Mutations in a nanobody designed against a Longin domain-containing protein

The target was a Longin domain-containing protein from Protostomia, possibly a single domain of it: MALMTMIARFVDGLPLVGTMQEDEQSGRSILEYQNQAKLLFRKLGPNSPTRCSIETGPYLFHYLIEHDVCYLVMCDKMFSKRIAFNYLEDIAQEFHNNYGRRVNTVTRPYAFIEFDIYIQKARKALTDRRRNINTINNQLQDVQRIM

The starting nanobody, numbered sequentially along its chain, was: EVQLLESGGGLVQAGDSLRLSCAASGRTDSINYMGWFRQAPGKEREFVAAIFLLLGSKYYADSVKGRFTISRDNAKNTVYLQMNSLKPEDTAIYYCAATTKIGSDENFSPSRFDYWGQGTQVTVSS

All structures and binding outcomes were computed, and none was measured.

Trial 1 changed binder leucine 54 to phenylalanine in CDR2. Carrying this larger, aromatic side chain, the nanobody was predicted to bind worse than the starting design, which remained the template. Neither could be placed reliably on the target, so no contacts explained the difference.

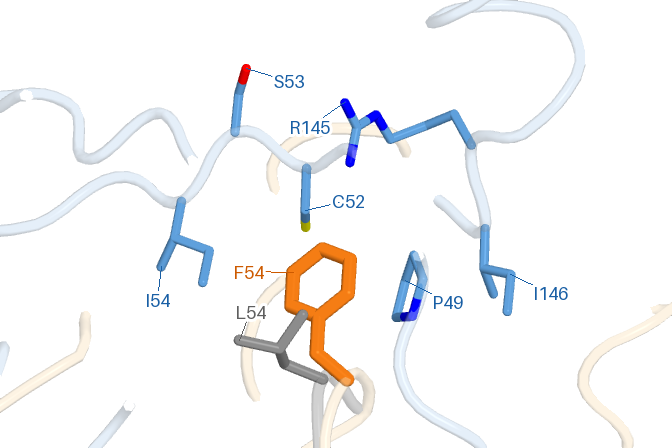
Leucine 54 to phenylalanine, with the old binder overlaid on the new pose, the old side chain gray, the new one orange, and target residues including Pro49, Cys52, Ser53 and Ile54 blue. Each close-up shows one of several predicted models, with close polar atoms joined by dashes; the text follows the consensus of the predictions, so the two can differ.

Trial 2 combined phenylalanine 52 to arginine with leucine 54 to aspartate, and the computed verdict was detrimental. Two hydrophobic CDR2 residues became charged, but the pose stayed uncertain and their effects could not be separated.

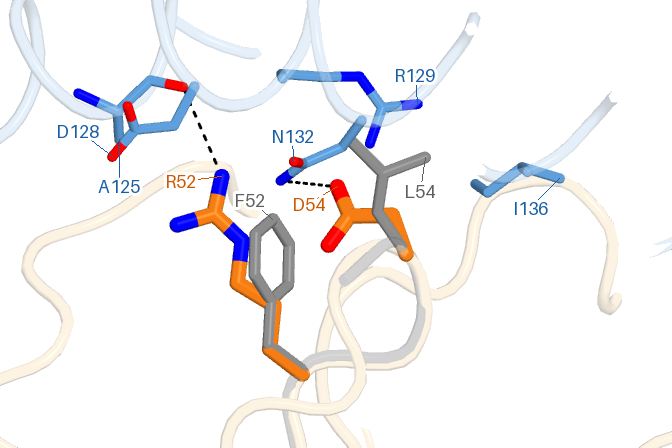
Phenylalanine 52 to arginine and leucine 54 to aspartate, overlaid on the new pose near target Asp128, Arg129 and Asn132.

Following phenylalanine 52 to leucine in trial 3, the target was expected to be bound less well than by the template. Hydrophobicity alone apparently did not replace the ring, although there was no dependable pose to show why.

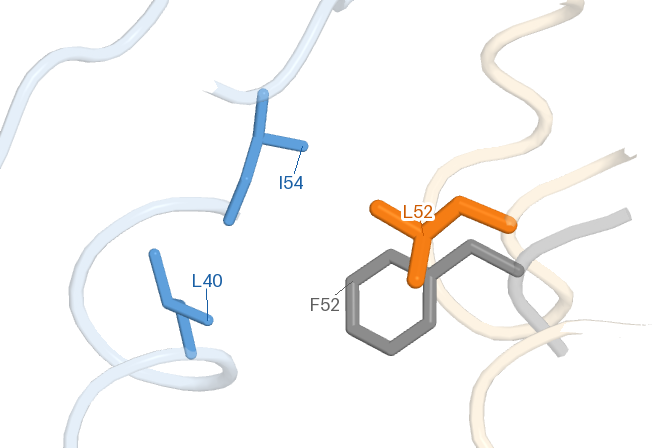
Phenylalanine 52 to leucine, with target Leu40 and Ile54.

Carrying tyrosine 33 to methionine in CDR1, the trial 4 variant was predicted to bind worse. A flexible side chain replaced an aromatic one, but the binding geometry remained unresolved and the decline unexplained.

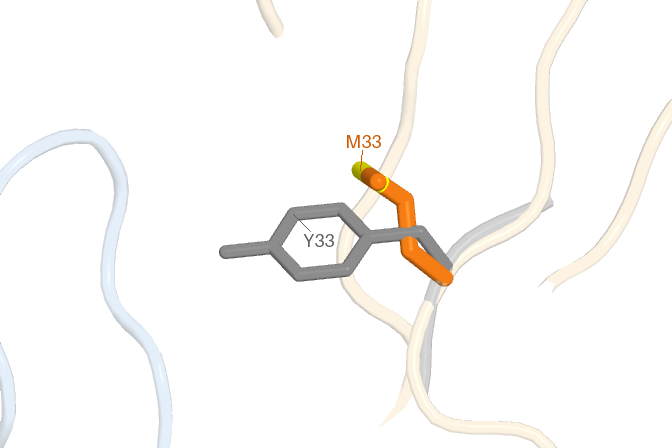
Tyrosine 33 to methionine, with the old binder overlaid on the new pose.

Trial 5 changed glycine 103 to leucine in CDR3, and the prediction was favorable. The nanobody now adopted a defined pose, in which Leu103 only grazed target Cys52. With so little direct contact, the benefit may have come from restricting a flexible loop. This variant became the template.

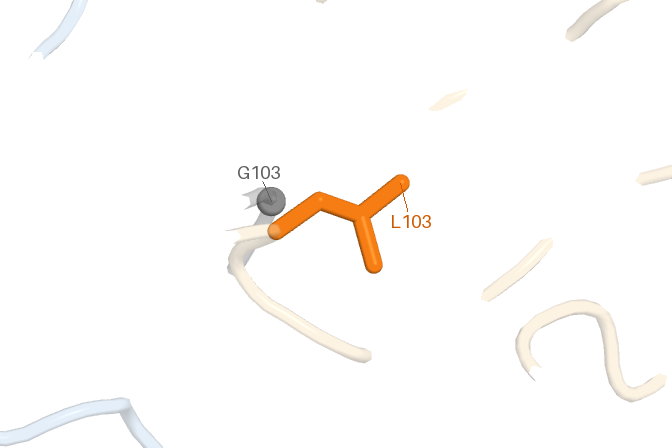
Glycine 103 to leucine in the binder.

Trial 6 repeated leucine 54 to phenylalanine on this template, after which modelled binding was far worse. Binder Leu54 had rested against Leu39, Leu40 and Lys43 on a target helix, whereas the variant had no reliable placement. The ring may have fitted that surface less well than the branched leucine.

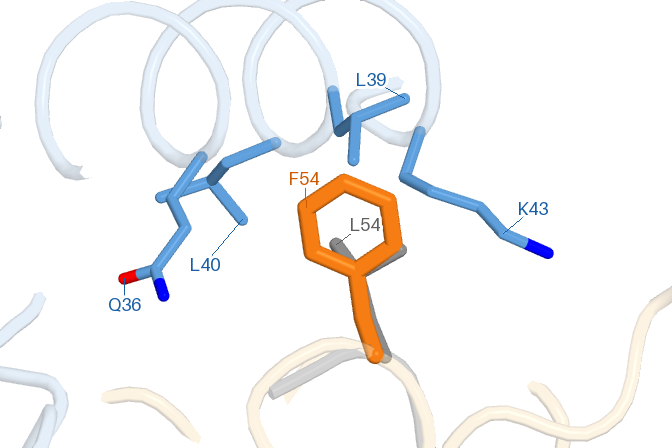
Leucine 54 to phenylalanine, overlaid on the earlier pose beside target Gln36, Leu39, Leu40 and Lys43.

Carrying phenylalanine 52 to isoleucine and serine 104 to glycine, the trial 7 variant was predicted to bind far worse. In the template, Phe52 lay against target Leu40 and Ile54, and Ser104 of CDR3 against target Pro49. The defined pose was lost, plausibly through reduced hydrophobic packing, a looser CDR3, or both.

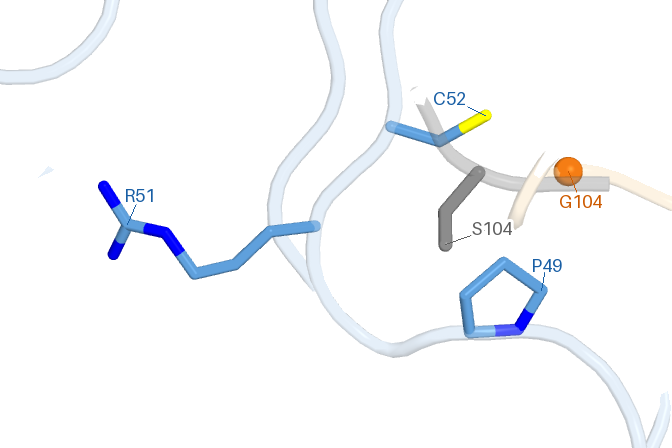
Serine 104 to glycine, with target Pro49, Arg51 and Cys52.

Trial 8 changed arginine 112 to asparagine in CDR3, and the computed effect was strongly beneficial. Neither residue made a persistent target contact. Elsewhere, however, binder Tyr59 and Ser104 gained hydrogen bonds to the backbone of target Glu55 and Ser53, respectively. This suggested an indirect effect that let the loops settle along the target strand. The gain came even though binder Asp105 now lay near the similarly charged target Glu55. The mutation was carried forward.

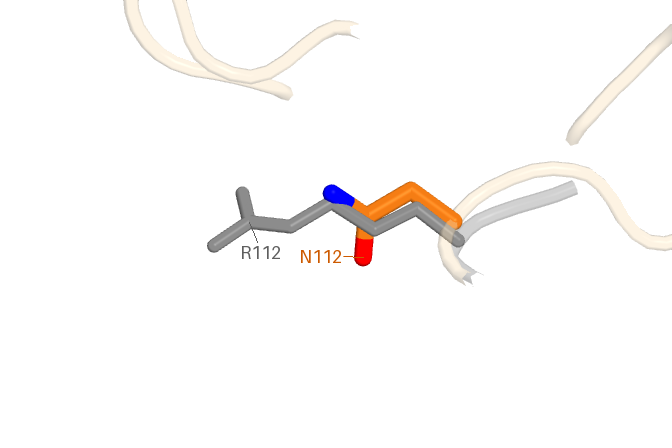
Arginine 112 to asparagine in the binder.

Following asparagine 32 to glutamine and aspartate 105 to serine in trial 9, the target was expected to be bound better. In CDR1, Gln32 only brushed target Lys43, as Asn32 had. In CDR3, Ser105 kept the main-chain hydrogen bond with target Ser53 but gave up the aspartate's packing there and its salt bridge to target Lys81. In exchange, it packed against target Glu55 and hydrogen-bonded to that residue's backbone, with no charge repulsion.

Binder Ile102 also shifted from target Pro49 to Leu40, while binder Phe52 and Ser57 lost their packing on target Leu40 and Glu55, respectively. A neutral residue beside Glu55 was a plausible source of the gain, although neither mutation was tested alone. Both entered the template.

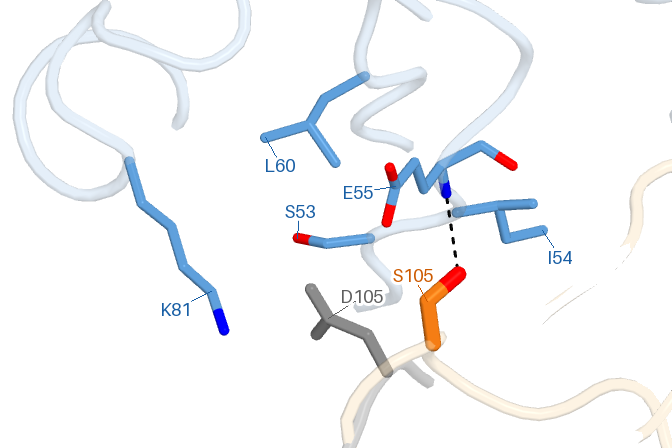
Aspartate 105 to serine, with target Ser53, Glu55 and Lys81.

Carrying lysine 58 to threonine and serine 105 to aspartate, the trial 10 variant was predicted to bind worse. In CDR2, Thr58 made marginal contact with target Glu55, where Lys58 had made no lasting one. Asp105 recovered the salt bridge to target Lys81, but replaced the serine's hydrogen bond and packing at Glu55 with a meeting of negative charges. Binder Phe52 again took the place of Ile102 on target Leu40. Either mutation could have contributed to the decline.

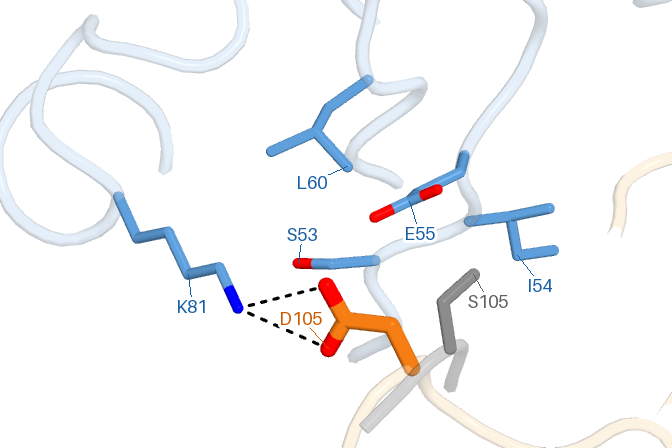
Serine 105 to aspartate, with target Ser53, Glu55 and Lys81.

Trial 11 changed serine 111 to glutamate in CDR3, which was computed to be inconsequential. Neither side chain engaged the target consistently, so the added charge probably lay clear of the interface. The template was retained.

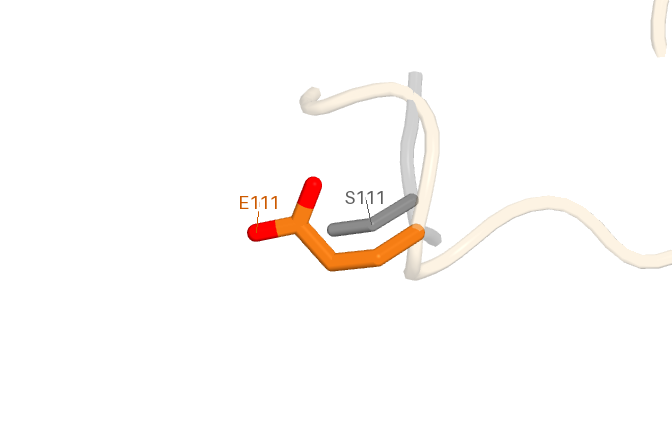
Serine 111 to glutamate in the binder.

Following phenylalanine 108 to tyrosine in trial 12, predicted binding was weaker than the template's. This CDR3 position had no stable target contact with or without the hydroxyl, so the contacts did not account for the loss.

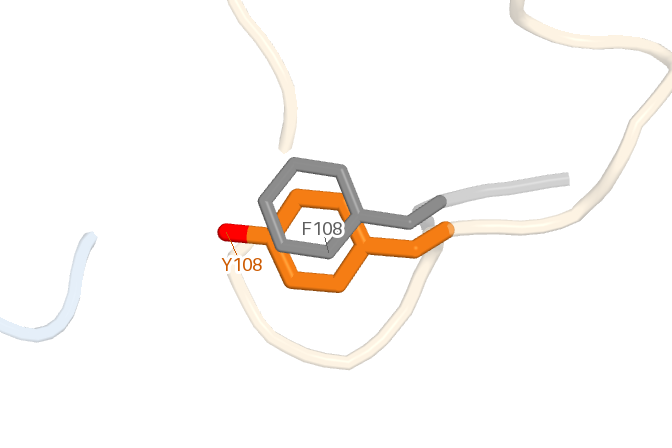
Phenylalanine 108 to tyrosine in the binder.

Carrying tyrosine 33 to serine and serine 105 to aspartate, the trial 13 variant was predicted to bind about as well as the template, which was kept. Position 33 had no sustained target contact in either form. Asp105 again paired with target Lys81, lost the hydrogen bond to target Glu55 and sat near its charge. Binder Phe52 replaced Ile102 on target Leu40, and binder Ser104 gained packing against target Cys52. Aspartate was thus not always costly: either its penalty was small, or the accompanying mutation offset it.

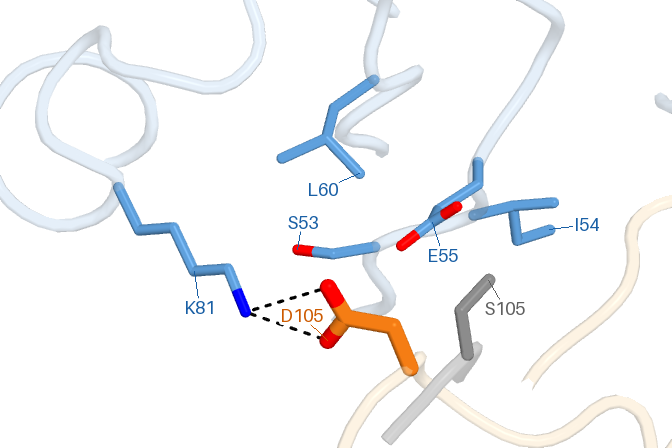
Serine 105 to aspartate beside target Ser53, Glu55 and Lys81.

Trial 14 paired leucine 54 to valine with serine 104 to leucine, and the computed verdict was strongly detrimental. Leu54 had packed against target Leu39, Leu40 and Lys43, and Ser104 had hydrogen-bonded to the backbone of target Ser53. The variant could no longer be positioned with confidence. Valine has a shorter reach, and leucine is bulkier than serine and lacks its hydroxyl, so either change might have disrupted the fit.

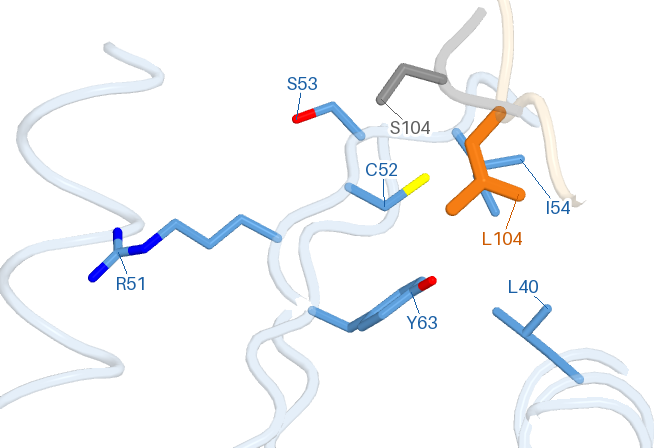
Serine 104 to leucine, overlaid on the earlier pose near target Cys52, Ser53, Ile54 and Tyr63.

Following aspartate 29 to asparagine and phenylalanine 52 to tyrosine in trial 15, the target was expected to be bound far less well. Position 29 in CDR1 kept its glancing contact with target Lys43. Tyr52 packed against target Leu40 as well as Ile54, where Phe52 had met only Ile54. Meanwhile, binder Ile102 left Leu40 and Ser105 lost its hydrogen bond to target Glu55. The hydroxyl may have been poorly suited to this hydrophobic patch, although its effect was not isolated.

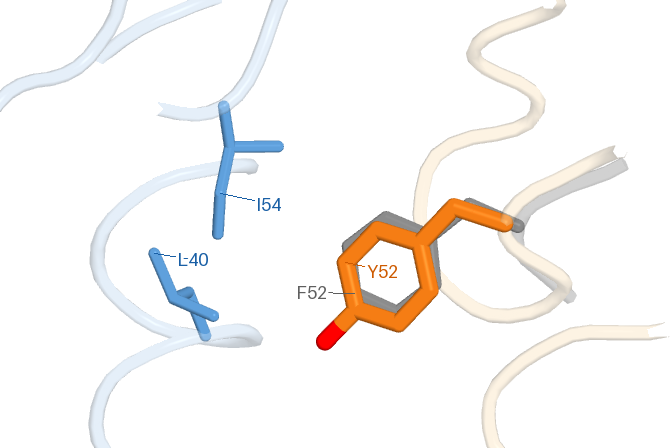
Phenylalanine 52 to tyrosine, with target Leu40 and Ile54.

Carrying aspartate 29 to serine, the trial 16 variant was predicted to bind worse. Ser29, like Asp29, only skimmed target Lys43. Binder Phe52 and Ser104 gained packing on target Leu40 and Cys52, respectively, but Ile102 and Ser105 lost the same contacts as in trial 15. Both trials removed a negative charge near Lys43, suggesting that a loose attraction there helped orient the nanobody.

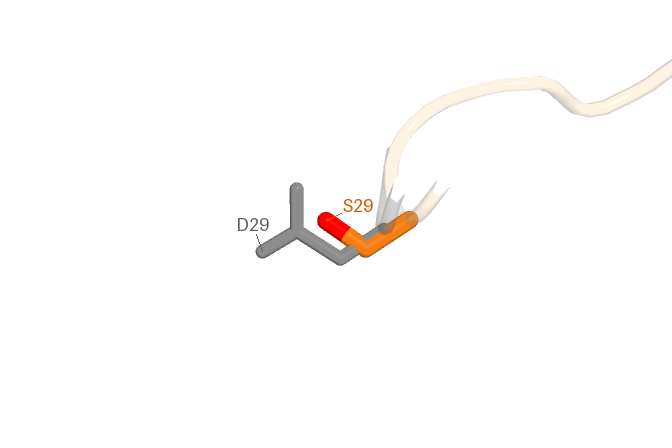
Aspartate 29 to serine in the binder.

The best design was the trial 9 variant, which carried asparagine 32 to glutamine, glycine 103 to leucine, aspartate 105 to serine and arginine 112 to asparagine. Its interface was modelled with confidence, and its predicted binding was far better than that of the starting nanobody.

Its sequence was: EVQLLESGGGLVQAGDSLRLSCAASGRTDSIQYMGWFRQAPGKEREFVAAIFLLLGSKYYADSVKGRFTISRDNAKNTVYLQMNSLKPEDTAIYYCAATTKILSSENFSPSNFDYWGQGTQVTVSS

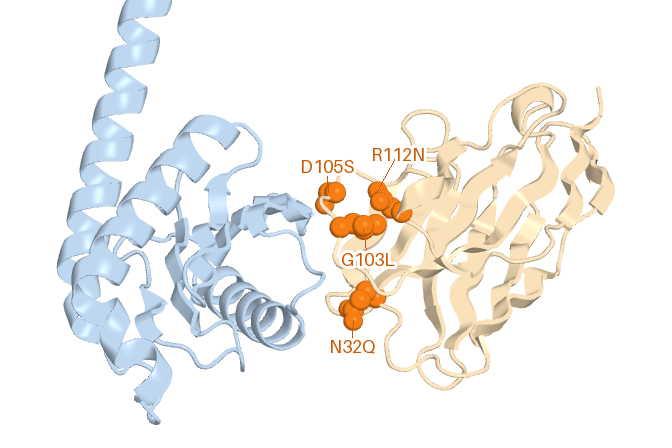
The final complex, with the target pale blue, the binder pale orange and side chains that differ from the start as orange spheres.

Overall, the predictions favored hydrophobic packing on a target helix combined with hydrogen bonds along a nearby strand. Binder Leu54 covered target Leu39, Leu40 and Lys43, while binder Leu55, Ile102 and Phe52 met target Gln36, Leu40 and Ile54, respectively. The hydroxyl-bearing binder residues Tyr59, Ser104 and Ser105 bonded to the target backbone at Ser53 and Glu55, and the acidic binder Glu106 formed a salt bridge with target Lys81. Leucine at binder position 103 and asparagine at 112 were also favored, despite little or no direct contact.

The predictions supported keeping phenylalanine at binder position 52 and leucine at 54. On the evidence of paired mutations only, they also favored serine at 104 and, more tentatively, a small neutral residue at 105. The changes they disfavored included an aromatic ring at 54, leucine at 52, tyrosine at 108 and removal of the negative charge at 29.